A helical surface that mixes charged side chains with small hydrophobic patches poses a double problem: a binder must cover the nonpolar groups while compensating any charges it strips of water. The target here, a putative flagellar protein from Rhodobacterales, presented such a surface to a nanobody.

Target sequence: MNSFAQAQRAYAPTQAPIKTARSTEYEVIARISHRMKRAMQQDDFPALAEALHENNKLWTTLAIDVGNPDNLLPDELRARIVYLADFTRQHSHKVMRKTETAVPLLEINAAILKGLKHEVSGK

Starting nanobody: QVQLVESGGGLVQAGDSLRLSCAASGRSLDDLVMAWFRQAPGKEREFVAAIEWSEGTTYYADSVRGRFTISKDNAKNTVNLRMNSLKSEDTAIYYCAAFLVEFGDDPRTATSYLYWGQGTQVTVSS

Predicted complex (target, then binder):
Amino acid sequence: MNSFAQAQRAYAPTQAPIKTARSTEYEVIARISHRMKRAMQQDDFPALAEALHENNKLWTTLAIDVGNPDNLLPDELRARIVYLADFTRQHSHKVMRKTETAVPLLEINAAILKGLKHEVSGK
Amino acid sequence: QVQLVESGGGLVQAGDSLRLSCAASGRSLDDLVMAWFRQAPGKEREFVAAIEWSEGTTYYADSVRGRFTISKDNAKNTVNLRMNSLKSEDTAIYYCAAFLVEFGDDPRTATSYLYWGQGTQVTVSS
């Protein structure tokens, strides 16, 4: 628990919105996805390469997290995340070689955002 | 992976009606916003109309409001554009396009769209 959270609890009003770890992940994934999309649409290969690198770092982090024994996600979902991280890395290589578009990576990230949006909004 | 195929274009007289159709395949459409854009010779591509597949919300350019109607057919996975009271300035190649709603992009902006059809020509003679 960081010191900001402790101070906020001491002086916070009765109801204050608090960002969750899931909300932060949503924002990061959305930002990276928009950067990939914009770079692709503008045919800006240097910008696309940078966004692909950030996307790979994101997915590497997700894959490491689901490998952590303290991770509480179901085994099936953890395996799926590892699979998607590997697909993302391999597909990014194809995009860098200009043999595929980034569209499948955007589709994967959209599916994750849909799941995170549902969880954050409380349905 | 999404494929969009337009049909229904042609040559018509001013004042006539025409119906364009866009057949979509390759994924569930629930997450898509689908739209029509048009491009006249020497002009930039311009927004015509859009529909959010799941919610049914529609958007129209001011130049076509009241004359054009966008609709969807869930059974056929198609989006249709009914064009009434056609004018010579409606002459253009009409493109079907789609994007994923999860990114929260503006349906009126062409750069929001990931998937594009090949286009169908509409020519309105006076």
């Amino acid at each position: 628990m960081n010191s900001f959270a402790q101070a906020q609890r001491a002086y916070a009003p009765t109801q204050a919105p608090i960002k969750t770890a899931r909300s932060t992940e949503y924002e990061v994934i959305a930002r990276i996805s928009h950067r990939m999309k914009r770079a692709m649409q503008q045919d800006d290969f240097p910008a696309l390469a940078e966004a692909l690198h950030e996307n790979n770092k994101l997915w590497t982090t997700l894959a490491i997290d689901v490998g952590n024994p303290d991770n509480l996600l179901p085994d099936e979902l953890r395996a799926r995340i590892v699979y998607l991280a590997d697909f993302t890395r391999q597909h990014s290589h194809k995009v860098m070689r200009k043999t595929e578009t980034a569209v499948p990576l955007l589709e994967i990230n959209a599916a994750i955002l849909k799941g995170l949006k549902h969880e954050v909004s409380g349905k | 992976q999404v494929q969009l195929v337009e049909s229904g274009g042609g040559l018509v007289q001013a004042g006539d009606s025409l119906r364009l159709s866009c057949a979509a395949s390759g994924r569930s459409l629930d997450d898509l916003v689908m739209a029509w854009f048009r491009q006249a010779p020497g002009k930039e591509r311009e927004f015509v109309a859009a529909i959010e597949w799941s919610e049914g919300t529609t958007y129209y350019a001011d130049s076509v409001r009241g004359r054009f109607t966008i609709s969807k057919d869930n059974a056929k996975n198609t989006v249709n554009l009914r064009m009434n009271s056609l004018k010579s300035e409606d002459t253009a190649i009409y493109y079907c396009a789609a994007f994923l709603v999860e990114f929260g992009d503006d349906p009126r902006t062409a750069t929001s769209y990931l998937y594009w059809g090949q286009g169908t020509q509409v020519t309105v003679s006076s």

All structures and outcomes below were computed predictions, and none was measured at the bench. Residues are numbered sequentially along each chain, not by an antibody scheme.

The starting nanobody approached mainly through CDR3. Its Phe103 lay against target Ser33, His34, Leu106, Ala110 and Leu113, while its Leu100, Glu102, Leu114 and Tyr115 covered neighbouring surface. Binder Asp105 formed a salt bridge with target Lys37, as did Asp31 of CDR1 with target Lys114.

The first round tried Leu100Phe/Phe103His/Tyr115Ser, which was predicted to bind far worse. Besides the broad contact of Phe103, these mutations altered side chains that had covered target Val103, Glu107 and Ala110. The variant could not be placed reliably on the target, so its new contacts were unknown, and the starting design was retained.

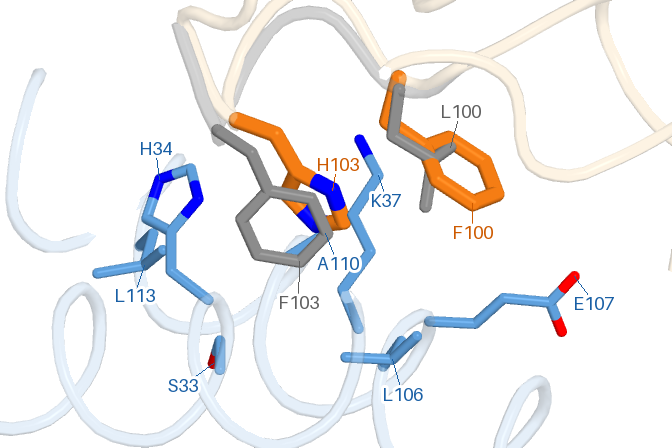
Phe103His and Leu100Phe overlaid on the earlier pose near target His34, Leu106 and Glu107, with old side chains gray, new ones orange and target residues blue. These views use one predicted model apiece and draw its polar contacts as dashes; a bond that most other predictions lack is treated as absent in the text.

With Glu102Leu/Tyr113Asn/Leu114Pro, computed binding went down sharply. Binder Glu102 had rested on target Ala110 and Lys114, Tyr113 had made a backbone hydrogen bond to target Gln41, and Leu114 had covered target Lys37 and Leu106. No dependable arrangement emerged. Proline may have distorted the loop, but its effect was not isolated.

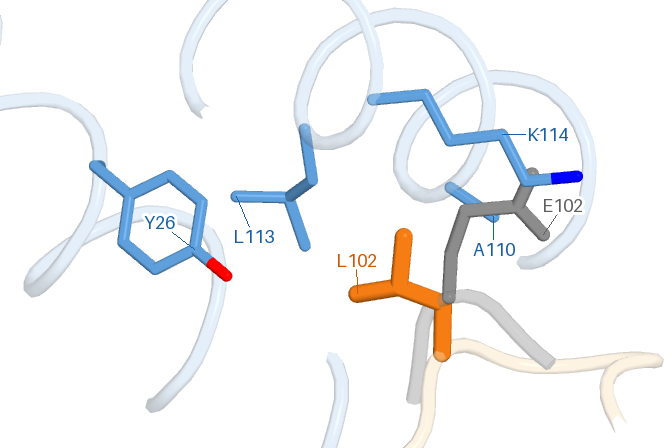
Glu102Leu beside target Ala110, Leu113 and Lys114.

Gly104Pro was predicted to bind better and became the best design so far. Glycine had made no steady contact, and proline only grazed target His34 and Arg38, but its neighbours shifted. Binder Phe103 moved its backbone hydrogen bond from target His34 to Lys37 and reached Asn109, while binder Asp105 gained a hydrogen bond to target Gln41. Binder Leu100 and Glu102 lost some packing. Because proline restricts backbone rotation, it plausibly helped by favoring a useful loop shape.

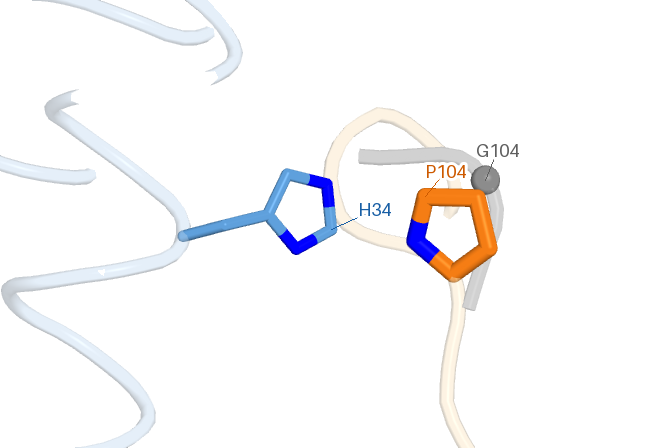
Gly104Pro next to target His34.

Added to that design, Phe99Tyr/Asp105Tyr was expected to reduce affinity greatly. Binder Phe99 had merely brushed target Lys37, whereas Asp105 had formed salt bridges with target Lys37 and Arg38. Removing a carboxylate from this basic patch was a likely cause, although the modelled complex was too uncertain to show it.

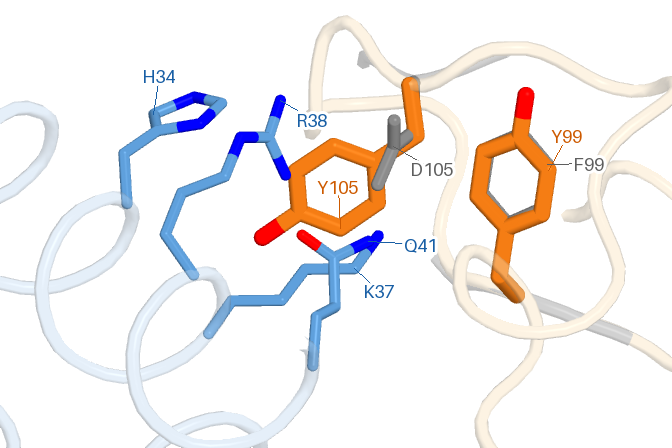
Asp105Tyr and Phe99Tyr superimposed on the earlier pose, with target His34, Lys37, Arg38 and Gln41.

Phe103Leu/Thr111Leu improved predicted binding, and both mutations were carried forward. Binder Leu103 kept only target Leu106 from the ring's broad footprint, and Leu111 preserved threonine's packing and backbone hydrogen bond with target Gln41. Elsewhere, binder Glu102 and Leu114 gained packing against target Lys114 and Lys37, respectively, while binder Asp31 and Tyr115 lost some. The loop may have settled better as a whole, but neither mutation could be credited alone.

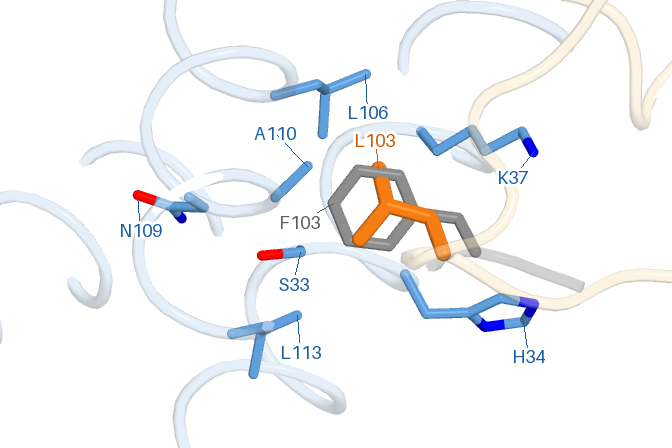
Phe103Leu among target Ser33, Leu106, Ala110 and Leu113.

The next round, Glu102Val/Ser112Tyr, strongly reduced predicted binding and left no trustworthy pose. Valine may have lacked the reach that let glutamate lie along target Ala110 and Lys114. Alternatively, tyrosine may have crowded the spot where serine had made a backbone hydrogen bond to target Lys37.

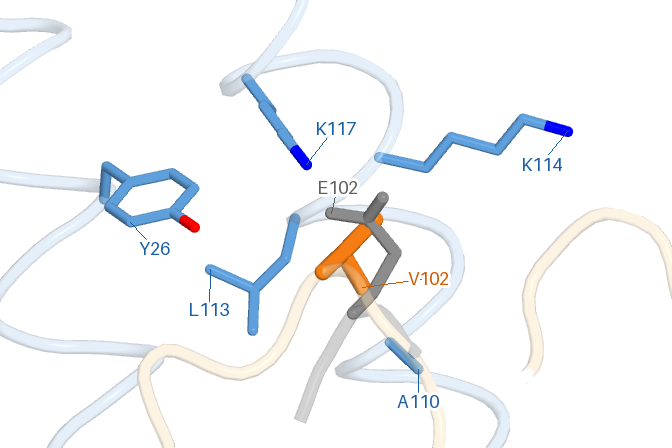
Glu102Val near target Ala110, Lys114 and Lys117.

Leu103Trp/Leu111Ile/Ser112Thr was predicted to bind much worse. The replaced residues had engaged target Leu106, Gln41 and Lys37, respectively, and no clear binding mode survived. Tryptophan was perhaps too large for a site that had accepted phenylalanine and leucine, though adjacent β-branched residues could also have strained the loop.

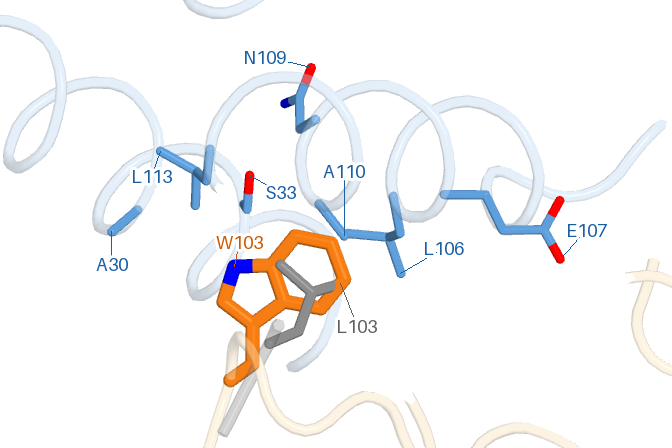
Leu103Trp with target Ser33, Leu106, Asn109 and Leu113.

At the same positions, Leu103Val/Leu111Ile/Ser112Ala left predicted binding essentially unchanged, and the best design so far stood. Binder Val103 touched target Ser33 instead of Leu106, Ile111 held target Gln41 and added Gln42, and Ala112 kept the backbone hydrogen bond to target Lys37. The serine hydroxyl thus seemed dispensable, and isoleucine alone was unlikely to explain the previous round.

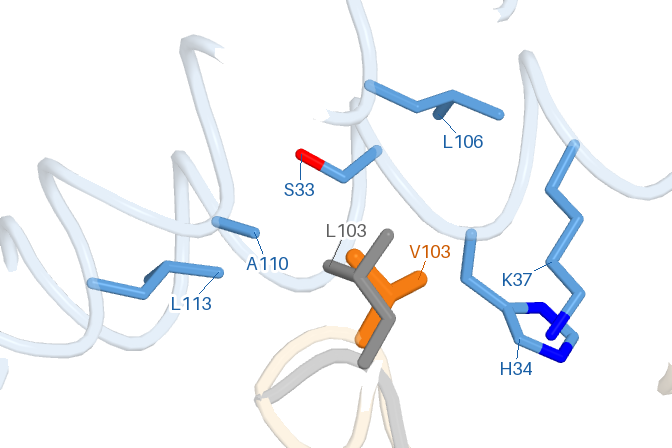
Leu103Val near target Ser33, Leu106 and Ala110.

Leu100Gln/Leu111Asn/Tyr113Asn sent computed binding steeply down, with no reliable placement of the nanobody. The leucines had lain against target Glu107 and Gln41, while the tyrosine had no steady contact at this stage. Even polar target residues offer methylene groups for packing, which amides may have covered less favorably.

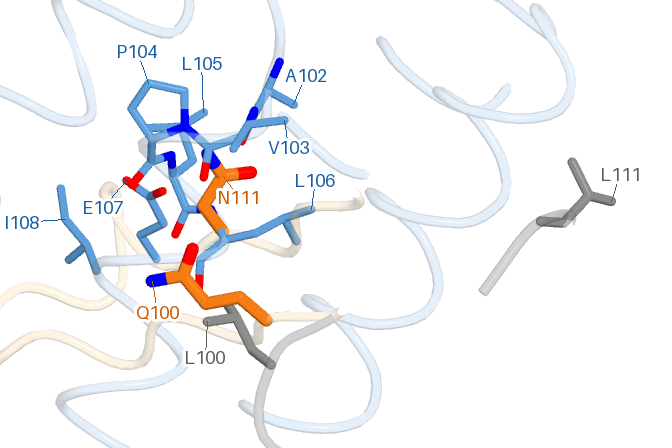
Leu111Asn and Leu100Gln laid onto the earlier pose, with target Val103, Leu106 and Glu107.

Asp31Asn/Leu114Tyr was expected to reduce affinity severely. Tyrosine extended leucine's contacts to target Met40 and Val103, but binder Ser112 lost its backbone hydrogen bond to target Lys37. Asparagine only skimmed target Lys114, where aspartate had formed a salt bridge. Wider packing apparently did not repay these polar losses.

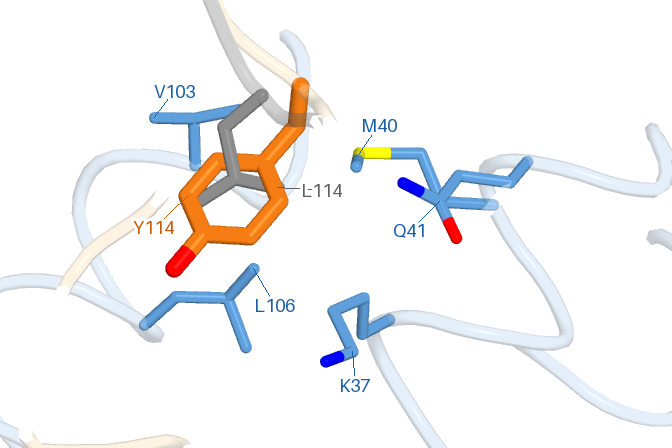
Leu114Tyr against target Lys37, Met40, Val103 and Leu106.

With Met34Ile/Thr109Glu/Leu114Ile, computed binding went up, giving a new best design so far. Binder positions 34 and 109 made no steady target contact before or after. Binder Ile114 kept target Lys37 but released Leu106, and binder Leu103 gained target Ser33. These small shifts did not explain the gain or identify the mutation responsible.

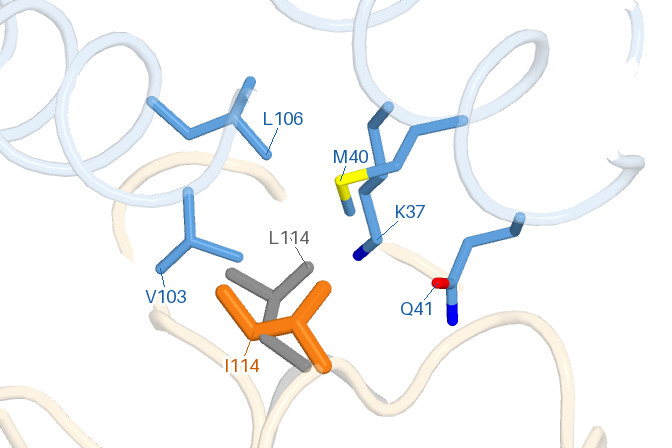
Leu114Ile near target Lys37, Met40 and Leu106.

Against this design, Leu100Asn/Ala110Tyr/Ile114His was predicted to bind far worse. Binder Asn100 and His114 both hydrogen-bonded to target Glu107, and the histidine met target Val103, but the former packing on target Glu107, Ala110 and Lys37 was gone from these positions. Binder Tyr110 lost alanine's faint contact with target Gln41. Hydrogen bonds that compete with water were probably a poor exchange for nonpolar contact.

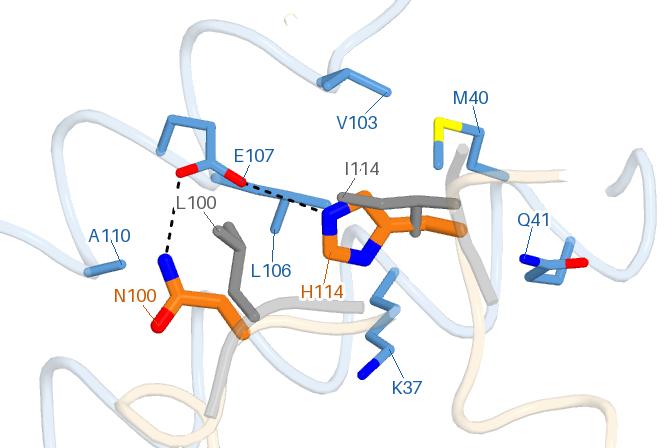
Ile114His and Leu100Asn with target Lys37, Val103, Glu107 and Ala110.

Glu102Gln/Asp105Tyr/Ala110Tyr brought a large reduction in predicted binding. Glutamine preserved glutamate's packing on target Ala110 and Lys114, but neither tyrosine found a steady partner. The salt bridges to target Lys37 and Arg38 vanished, as did the backbone hydrogen bond of binder Ser112. This again suggested a need for Asp105, without isolating it.

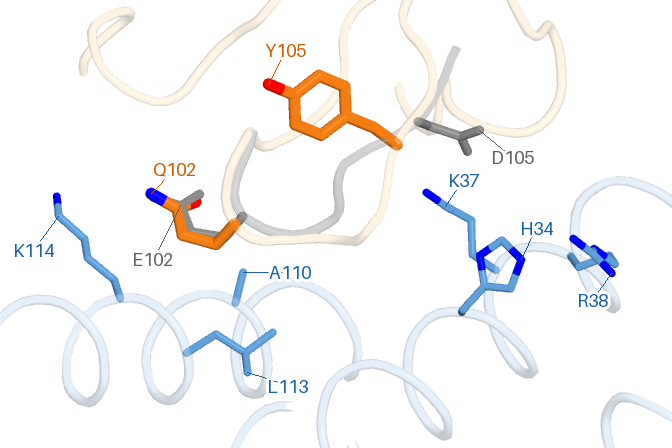
Glu102Gln and Asp105Tyr with target Lys37, Arg38, Ala110 and Lys114.

Leu100Phe alone was predicted to bind worse. The ring met the same target residues as leucine, Glu107 and Ala110, and binder Glu102 even gained target Leu113. The contacts did not account for the decline; leucine may simply have fitted better.

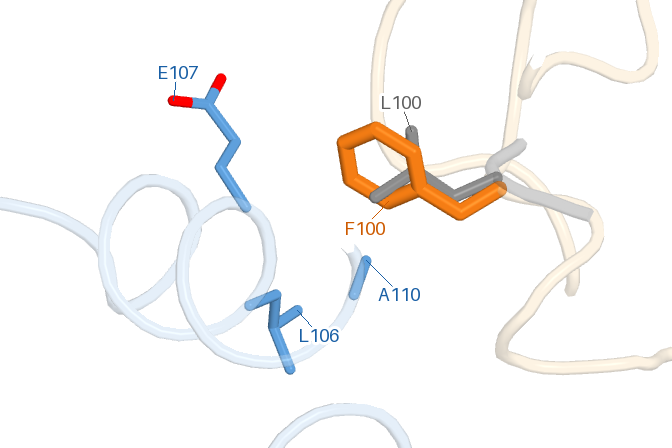
Leu100Phe beside target Leu106, Glu107 and Ala110.

Phe99Arg lowered computed binding greatly. Phenylalanine's light touch on target Lys37 disappeared, and binder Leu111 lost its backbone hydrogen bond to target Gln41. Binder Leu103 shifted from target Ser33 to Ala110, and binder Glu102 gained a salt bridge with target Lys117. The ring may have supported the loop, or arginine may have been repelled by target Lys37.

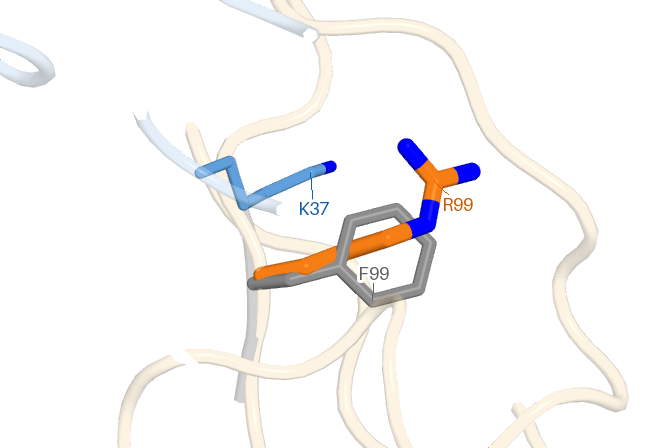
Phe99Arg near target Lys37.

The best design overall carried Met34Ile/Phe103Leu/Gly104Pro/Thr109Glu/Thr111Leu/Leu114Ile. It was predicted to bind far better than the starting nanobody, through a confidently modelled interface.

Final nanobody: QVQLVESGGGLVQAGDSLRLSCAASGRSLDDLVIAWFRQAPGKEREFVAAIEWSEGTTYYADSVRGRFTISKDNAKNTVNLRMNSLKSEDTAIYYCAAFLVELPDDPREALSYIYWGQGTQVTVSS

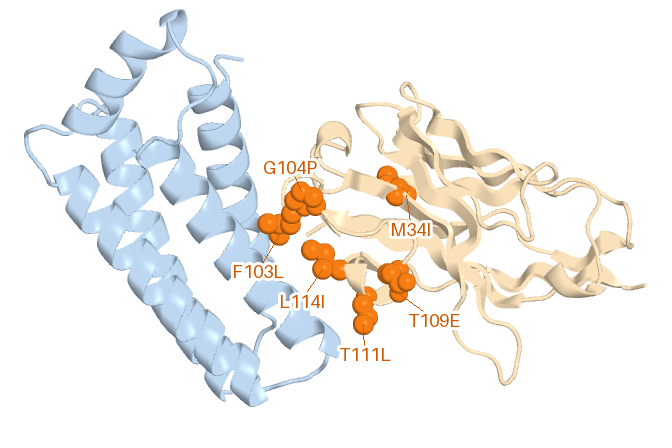
The final complex, with the target pale blue, the binder pale orange and side chains that differ from the start as orange spheres.

For this target, the predictions favored acidic binder residues opposite the basic sites: Asp105 against target Lys37 and Arg38, and Asp31 against target Lys114. They also favored moderate aliphatic side chains, with Leu100 on target Glu107 and Ala110, Leu103 on target Ser33 and Leu106, Leu111 on target Gln41, and Ile114 on target Lys37. The long side chain of binder Glu102 lay along target Ala110 and Lys114, and binder Tyr115 combined packing on target Val103 with a hydrogen bond to Glu107.

Loop shape appeared to matter too: the preferred design had Phe99, Pro104 and backbone hydrogen bonds linking binder positions 111 to 113 with target Lys37 and Gln41. The predictions disfavored phenylalanine at binder position 100 and arginine at 99 individually. On the weaker evidence of combined mutations, they also argued against neutralizing the aspartates, placing tryptophan at 103, or trading aliphatic packing for polar side chains.